# Fitting an antibody to the charged helices of a DUF465 protein

How does an antibody grip a surface where acidic and basic side chains lie among small hydrophobic patches? Covering a charge means stripping away its water, a cost that new interactions must repay. This is the problem posed by a largely helical site on a DUF465 domain-containing protein from Burkholderiales. All structures and binding outcomes here are computed predictions, not laboratory measurements.

Target sequence: MNMRRANLAFAPPPLDSNLHSLSRQLIELRIEHADLDATIDRLAEASPQDELLLRRLKKRRLALRDQITRVENMLDPREPA

Starting antibody Fv: VH: EVQLVESGGGLVQPGGSLRLSCAASGFTLGSYFIHWVRQAPGKGLEWVASILGDVGHTSYADSVKGRFTISADTSKNTAYLQMNSLRAEDTAVYYCARERFTALDYWGQGTLVTVSS VL: DIQMTQSPSSLSASVGDRVTITCRASQSISKWLAWYQQKPGKAPKLLIYSASTLQSGVPSRFSGSRSGTDFTLTISSLQPEDFATYYCQQSSGTRFTFGQGTKVEIK

This is the structural model for those sequences.
Amino acid sequence: MNMRRANLAFAPPPLDSNLHSLSRQLIELRIEHADLDATIDRLAEASPQDELLLRRLKKRRLALRDQITRVENMLDPREPA
Amino acid sequence: EVQLVESGGGLVQPGGSLRLSCAASGFTLGSYFIHWVRQAPGKGLEWVASILGDVGHTSYADSVKGRFTISADTSKNTAYLQMNSLRAEDTAVYYCARERFTALDYWGQGTLVTVSS
Amino acid sequence: DIQMTQSPSSLSASVGDRVTITCRASQSISKWLAWYQQKPGKAPKLLIYSASTLQSGVPSRFSGSRSGTDFTLTISSLQPEDFATYYCQQSSGTRFTFGQGTKVEIK
């Protein structure tokens, strides 16, 4: 899958909704991650006593990071060295 | 398109109850802190309560704690404010708002609650 | 709760003036402060979050700054549409508080 996305740049790339949809999804996921980061930073600085809320938000951030990575690999499957 | 629409305001006698609704569209309500903020006629903004629906976390201003309950129904994408033991000083326009990037980035139009003896 | 002391409570200014409004927090809130604009009969509108970050769609004549627990909203060249009431709001925990507001009126 991800390798075929890399090859899209040389084949007649479909300007179809799948590629634009993934690009828009990635933008929204990155915004959600940034929002969650700011929320975690805020709550950790001002109210570290709410450890349960922070733990749940950090778990949610980890899941969101995984989702971002999956979409990034679909759009640009560069293998790490 | 993001929208928040409040409803349920009206005239009520002291000691009475009302339930306000905040219907969200264009985003998943339970994924964000949703806040109620009120404004008495001619006065400033006062934060009332918040909920993070997906986690079930709630928080309240001291002035309403024990009398007001914030809740969310994720199947209806709607937050609620149950207001009991209402007092004259609870008279205000009540706004619901979404928190994003640590601030209230979208606000509804508000619904008026009048508590008169 | 953290108290936000906003000043002045009102000011009169002319189109083109530089306007500054300040908020002081009763304790450290880091950068977790927002500024809102409200016109009569309307809901507040977010201008600035995280002390100095401009909300999308807000004109660049608005700016925010922080020095310790002192925060400033600046309008570099006041426009006719900027006559409104402005509020600061701290969000350093799950319990928010607002300043009492600053009314900006036509001189």

Binder residues are marked HC (heavy chain) or LC (light chain), and unmarked residues belong to the target. Numbering is sequential along each chain.

Initially, CDR-H3 lies against the target helix from Ile31 to Arg42, CDR-H2 faces Asp50 through Arg60, and the light chain meets Asp41, Arg42 and Glu45. Each candidate is made from, and compared with, the best design so far, called the template.

## The arginines facing the heavy chain

HC Val55→Asp is expected to enhance affinity. In CDR-H2, valine rests against Arg56 and makes a backbone hydrogen bond to it. Aspartate keeps the packing and forms a salt bridge instead, which apparently outweighs the loss of the neighboring bridge from HC Asp54 to Arg60. This candidate becomes the template.

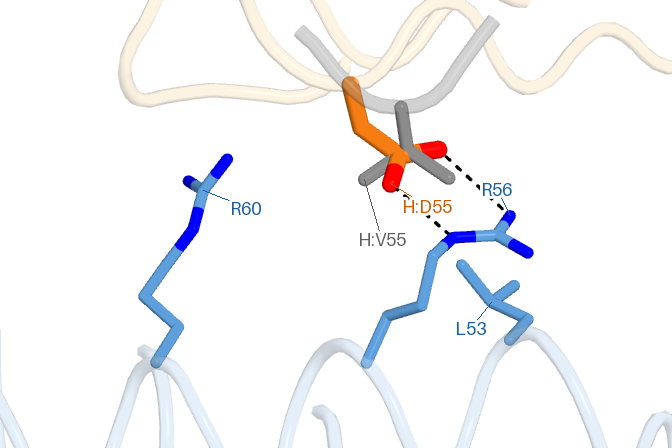
HC Val55→Asp, with the old side chain gray, the new one orange, and target Leu53, Arg56 and Arg60 blue. Here and below, any dashes link polar atoms that lie close in one sampled model; the text follows the consensus of the predictions, so the two can differ.

With HC Tyr32→Phe/HC Phe33→Glu/HC Glu99→Arg, predicted binding is greatly reduced. HC Glu33 takes over the salt bridge to Arg42, while HC Arg99 pairs with Asp35 but brings its positive charge close to Arg42. CDR-H3 also loses packing on Ile31, Asp35 and Ala38. Repulsion and poorer fit may both contribute, although the substitutions cannot be separated here.

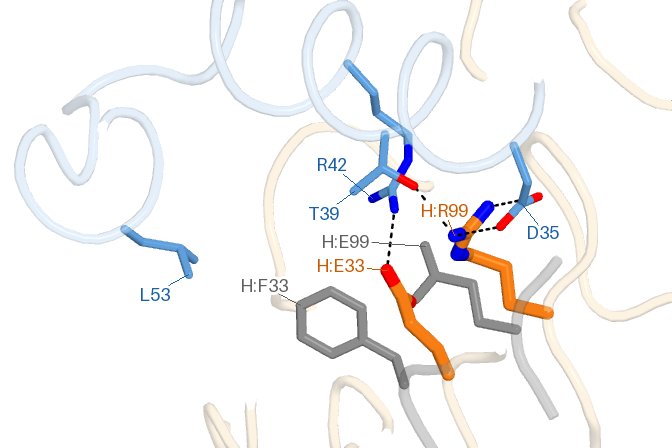
HC Glu99→Arg/HC Phe33→Glu with target Asp35, Thr39, Arg42 and Leu53.

## The CDR-L2 margin

LC Thr53→Ser leaves predicted binding essentially unchanged. Neither side chain holds a lasting contact with the target, and the template keeps threonine.

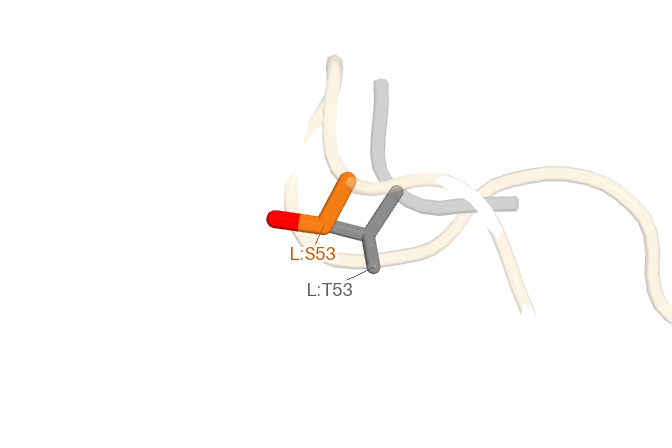
LC Thr53→Ser, with no target residue near enough to draw.

## CDR-H3 along the helix

HC Phe101→Tyr is expected to make little difference to affinity. Both rings lie against Ala34 and Asp35, and the backbone hydrogen bond to Asp35 survives. Contact with Ile31 is lost, while HC Gly30 gains a backbone hydrogen bond to Arg60. The hydroxyl seems tolerated but is not adopted.

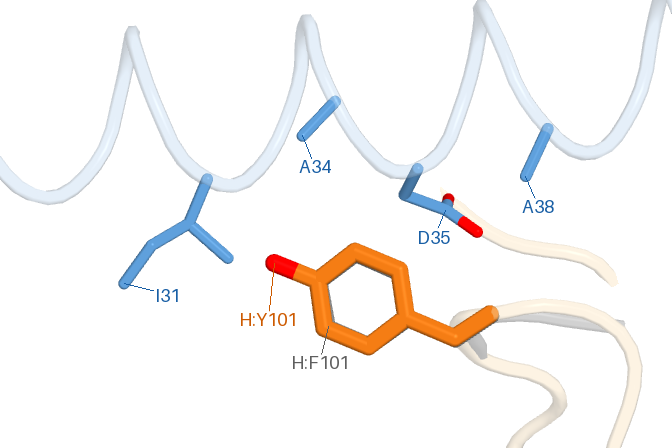
HC Phe101→Tyr beside target Ile31, Ala34, Asp35 and Ala38.

The candidate HC Leu52→Phe/HC Phe101→Ala/HC Thr102→Ser is expected to be a much weaker binder. HC Phe52 reaches Leu36, Leu57 and Arg60, and HC Ser102 hydrogen-bonds to Arg42, but HC Ala101 gives up the ring's hold on the helix. The binder shifts, and LC Ser30 loses its hydrogen bond to Glu45. Removing the ring is a plausible cause, though it is not tested alone.

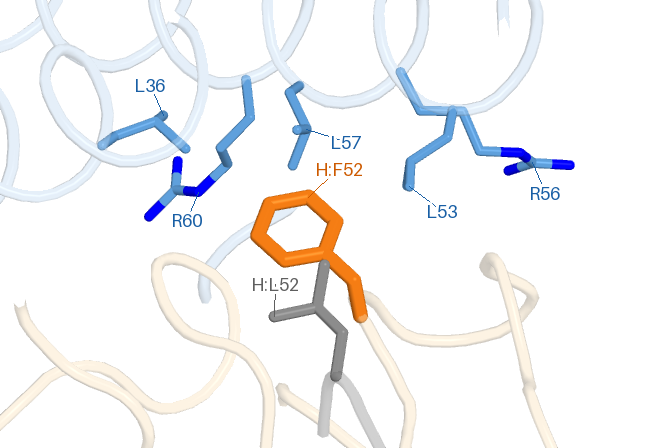
HC Leu52→Phe among target Leu36, Leu53, Arg56, Leu57 and Arg60.

HC Thr102→Gly improves predicted binding and enters the template. Threonine sits against Ala38 and Arg42, whereas glycine only grazes Arg42. HC Phe101 now contacts Ala38 in place of Ile31, LC Thr94 reaches Leu43, and HC Ser31 hydrogen-bonds to Glu32, although LC Trp32 loses some packing. Removing a branched side chain may let its neighbors settle more favorably.

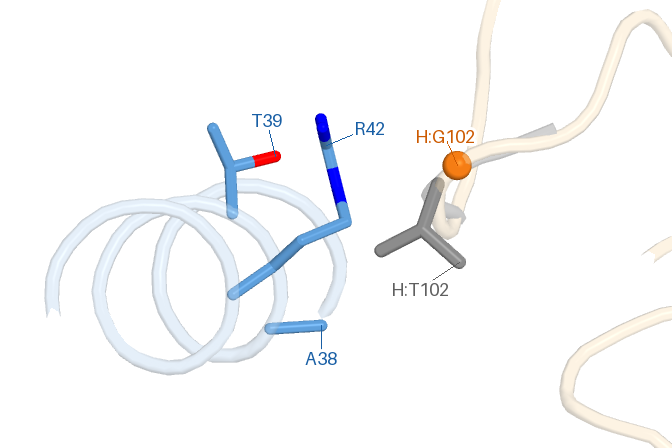
HC Thr102→Gly opposite target Ala38, Thr39 and Arg42.

## Around CDR-H1 and CDR-H2

After HC His57→Tyr, predicted binding is about the same. Either ring leans on Leu53, and tyrosine adds a hydrogen bond to Asp50, perhaps merely replacing one with water. Histidine stays.

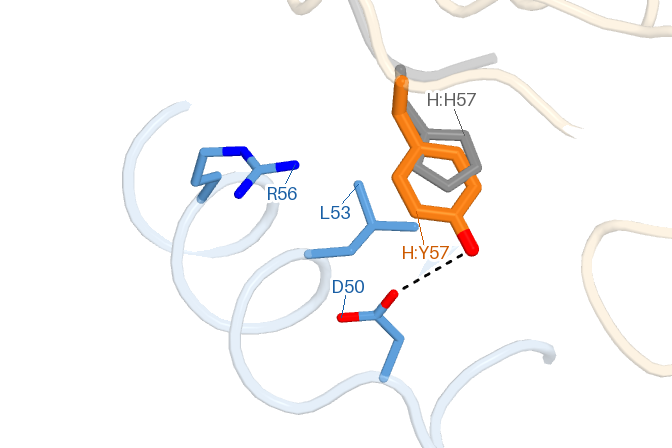
HC His57→Tyr near target Asp50, Leu53 and Arg56.

HC Gly30→Trp/HC Arg100→Ile/LC Gly93→Gln is expected to reduce affinity. Tryptophan adds packing against Phe10 and Arg60, but isoleucine loses the arginine's contact with Ile31, and glutamine lacks the glycine's backbone hydrogen bond to Arg42. The added bulk apparently fails to offset these losses.

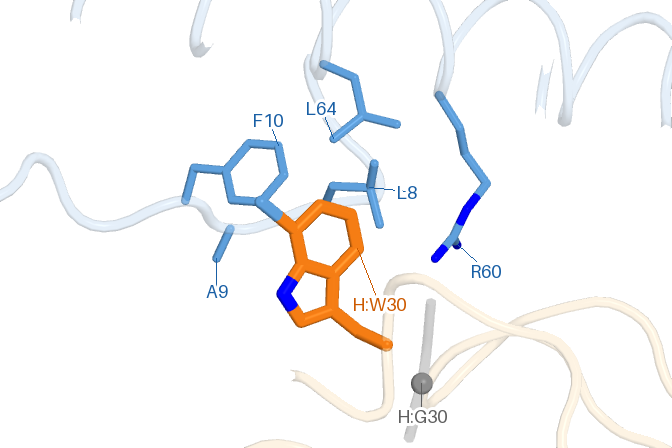
HC Gly30→Trp with target Leu8, Ala9, Phe10, Arg60 and Leu64.

HC Tyr32→Phe on its own has little effect on predicted binding. Without the hydroxyl, the ring only brushes Asp35, suggesting that tyrosine's closer contact is worth little. The template is retained.

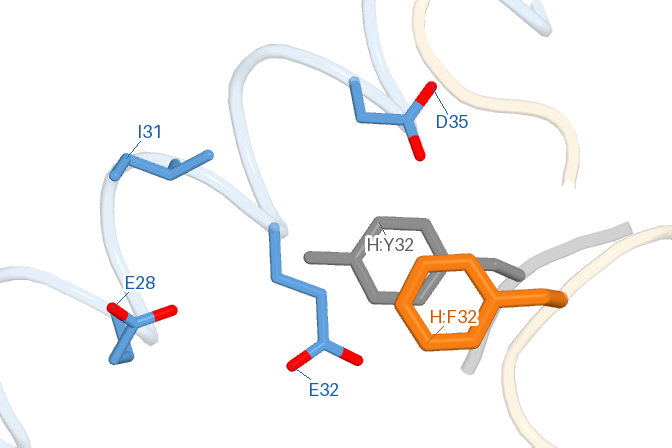
HC Tyr32→Phe facing target Glu28, Ile31, Glu32 and Asp35.

Combining HC Gly30→Phe/HC Tyr32→Trp/HC His57→Ala is expected to give a weaker binder. HC Phe30 preserves the backbone bond to Arg60, and HC Trp32 spreads over Ile31, Glu32 and Asp35. Alanine, however, scarcely reaches Leu53, so losing the ring there may be the cost.

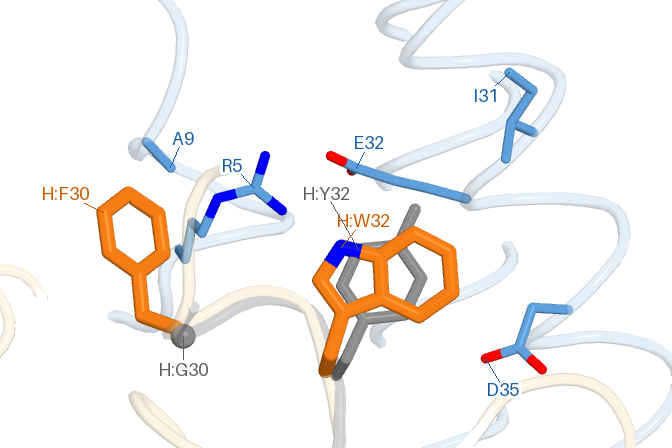
HC Tyr32→Trp/HC Gly30→Phe near target Arg5, Ala9, Ile31, Glu32 and Asp35, with the old binder superimposed on the new pose.

For HC Gly30→Asp/HC His57→Tyr/HC Arg100→Ile, predicted binding holds roughly level. Aspartate loses the backbone bond to Arg60 and isoleucine loses Ile31, while tyrosine engages Asp50 as well as Leu53. Gains and losses may cancel, or each may be small. None of these substitutions is kept.

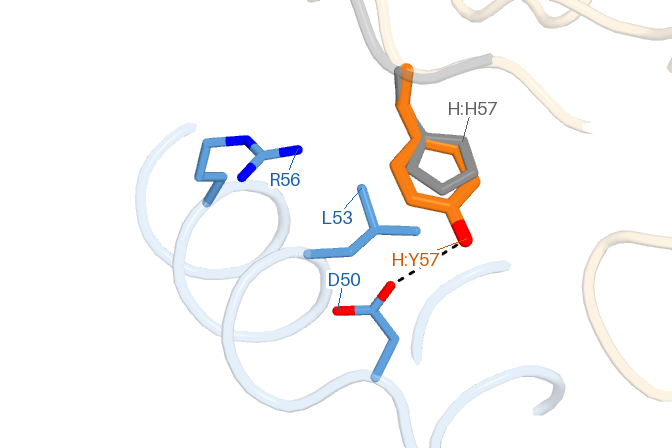
HC His57→Tyr alongside target Asp50, Leu53 and Arg56.

HC Phe33→Leu sharply reduces predicted binding. Both side chains only skim Thr39, so their direct contacts do not explain the drop. Elsewhere, HC Ser31 loses its bond to Glu32 and HC Leu52 meets Arg60, hinting that the ring may support the surrounding loops.

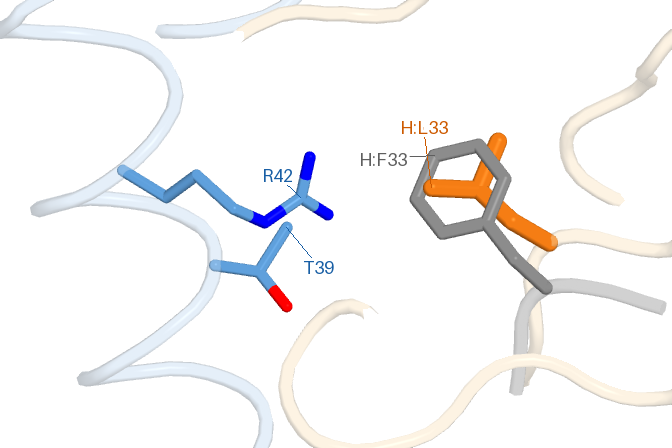
HC Phe33→Leu near target Thr39 and Arg42.

## Where both chains meet Arg42

HC Arg100→Glu/LC Gly93→Leu/LC Phe96→Tyr is expected to reduce affinity greatly. The complex cannot be modelled reliably, so its new contacts are unknown. Judging from the template, glutamate might repel Asp35, and leucine might disturb the backbone bond to Arg42.

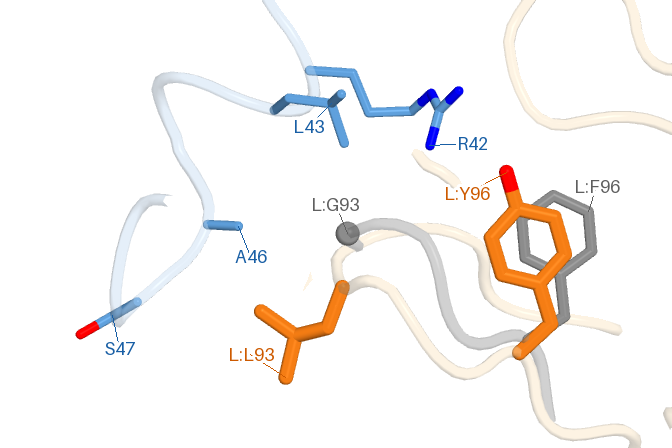
LC Gly93→Leu/LC Phe96→Tyr overlaid on the template's pose, with target Arg42, Leu43, Ala46 and Ser47.

With HC Gly30→Thr/LC Trp32→Asn/LC Ser91→Trp, a far weaker binder is expected. Asparagine abandons Arg42 and Glu45, and LC Trp91 touches Arg42 without serine's backbone hydrogen bond. The binder moves, and HC Phe101 loses Ala34 and Asp35. New CDR-H1 contacts, including HC Thr30 with Glu32, apparently cannot compensate.

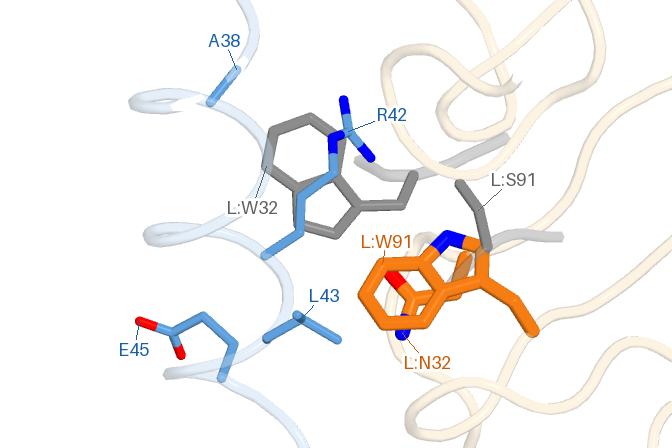
LC Trp32→Asn/LC Ser91→Trp with target Ala38, Arg42, Leu43 and Glu45.

HC Glu99→Met leaves predicted binding about unchanged and is not carried forward. The salt bridge to Arg42 disappears, as does nearby packing on Ala38 and Leu43. Perhaps that bridge only just repays the cost of taking glutamate out of water.

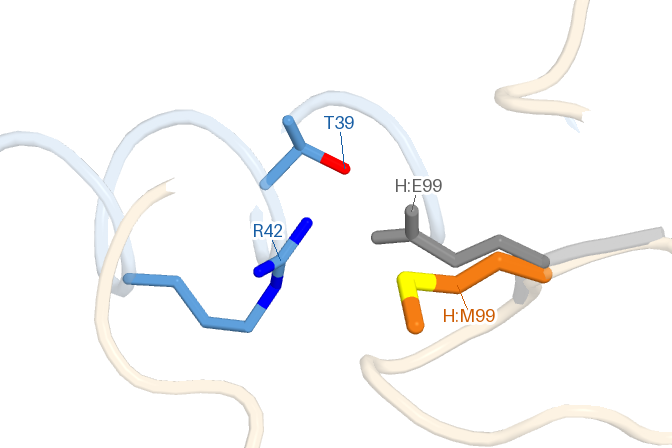
HC Glu99→Met beside target Thr39 and Arg42.

LC Trp32→Leu is expected to weaken binding. Leucine still lies against Arg42 but cannot hydrogen-bond to Glu45. Tryptophan probably suits this spot because it offers both a flat face for the arginine and an NH group for the glutamate.

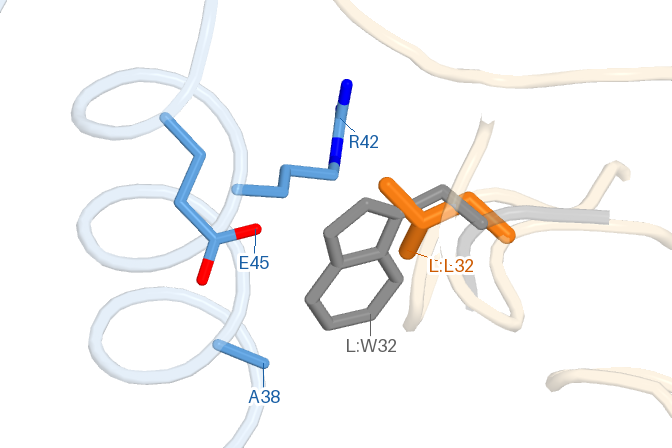
LC Trp32→Leu near target Ala38, Arg42 and Glu45.

## The patches at Ile31 and Leu57

The candidate HC Ser31→Gly/HC Asp54→Phe/HC Arg100→Tyr is expected to be a stronger binder, and it becomes the template. HC Asp54, which has regained its salt bridge to Arg60, gives way to a ring lying against Leu57 and Arg60. HC Tyr100 covers Ile31 and Asp35, as arginine does. Glycine forfeits the hydrogen bond to Glu32, but HC Tyr32 now packs there. Aromatic rings may suit these partly oily, partly charged patches, although no single substitution can take the credit.

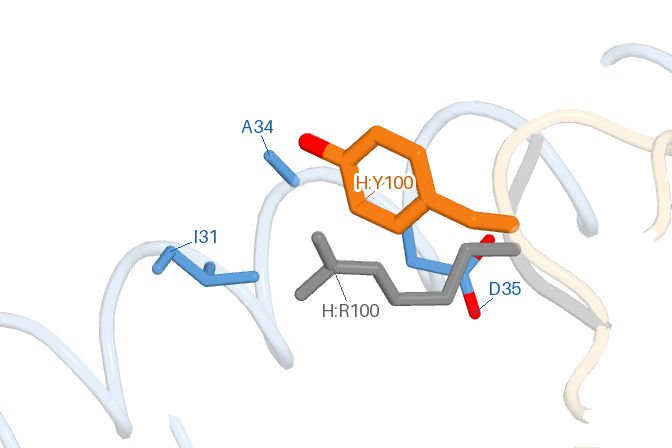
HC Arg100→Tyr against target Ile31, Ala34 and Asp35.

## The whole interface

The best design carries HC Ser31→Gly/HC Asp54→Phe/HC Val55→Asp/HC Arg100→Tyr/HC Thr102→Gly. Its interface is modelled with confidence, and it is expected to be a much stronger binder than the starting antibody.

Final sequence: VH: EVQLVESGGGLVQPGGSLRLSCAASGFTLGGYFIHWVRQAPGKGLEWVASILGFDGHTSYADSVKGRFTISADTSKNTAYLQMNSLRAEDTAVYYCAREYFGALDYWGQGTLVTVSS VL: DIQMTQSPSSLSASVGDRVTITCRASQSISKWLAWYQQKPGKAPKLLIYSASTLQSGVPSRFSGSRSGTDFTLTISSLQPEDFATYYCQQSSGTRFTFGQGTKVEIK

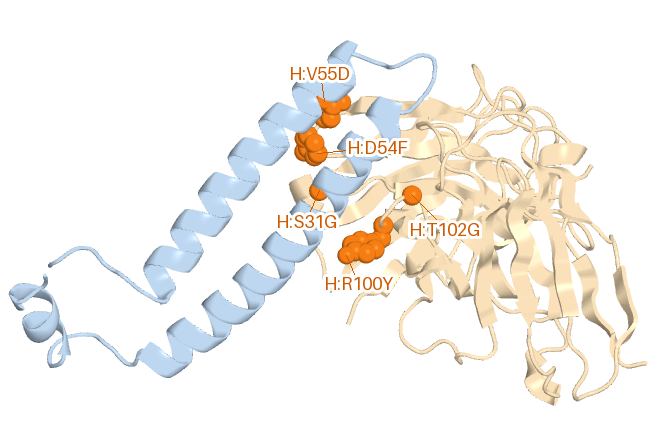
The final complex, with the target pale blue, the binder pale orange, and side chains that differ from the start as orange spheres.

The predictions favor an acidic side chain at HC 55 to pair with Arg56, an aromatic ring at HC 101 against the helix around Ala34 and Asp35, and glycine beside it at HC 102. Around Arg42 and Glu45, they favor LC Trp32, with small residues at LC 91 and LC 93 that preserve backbone hydrogen bonds. HC Phe54 and HC Tyr100 are favored as a set with HC Gly31, and either histidine or tyrosine at HC 57 can cover Leu53.

They argue against replacing HC Phe33 or LC Trp32 with leucine. Less directly, combined substitutions warn against removing the rings at HC 57 or HC 101, crowding CDR-L3, or placing positive charge beside Arg42. An extra hydrogen bond or salt bridge does not reliably improve predicted binding on this surface, so each should be weighed against the packing and water it displaces.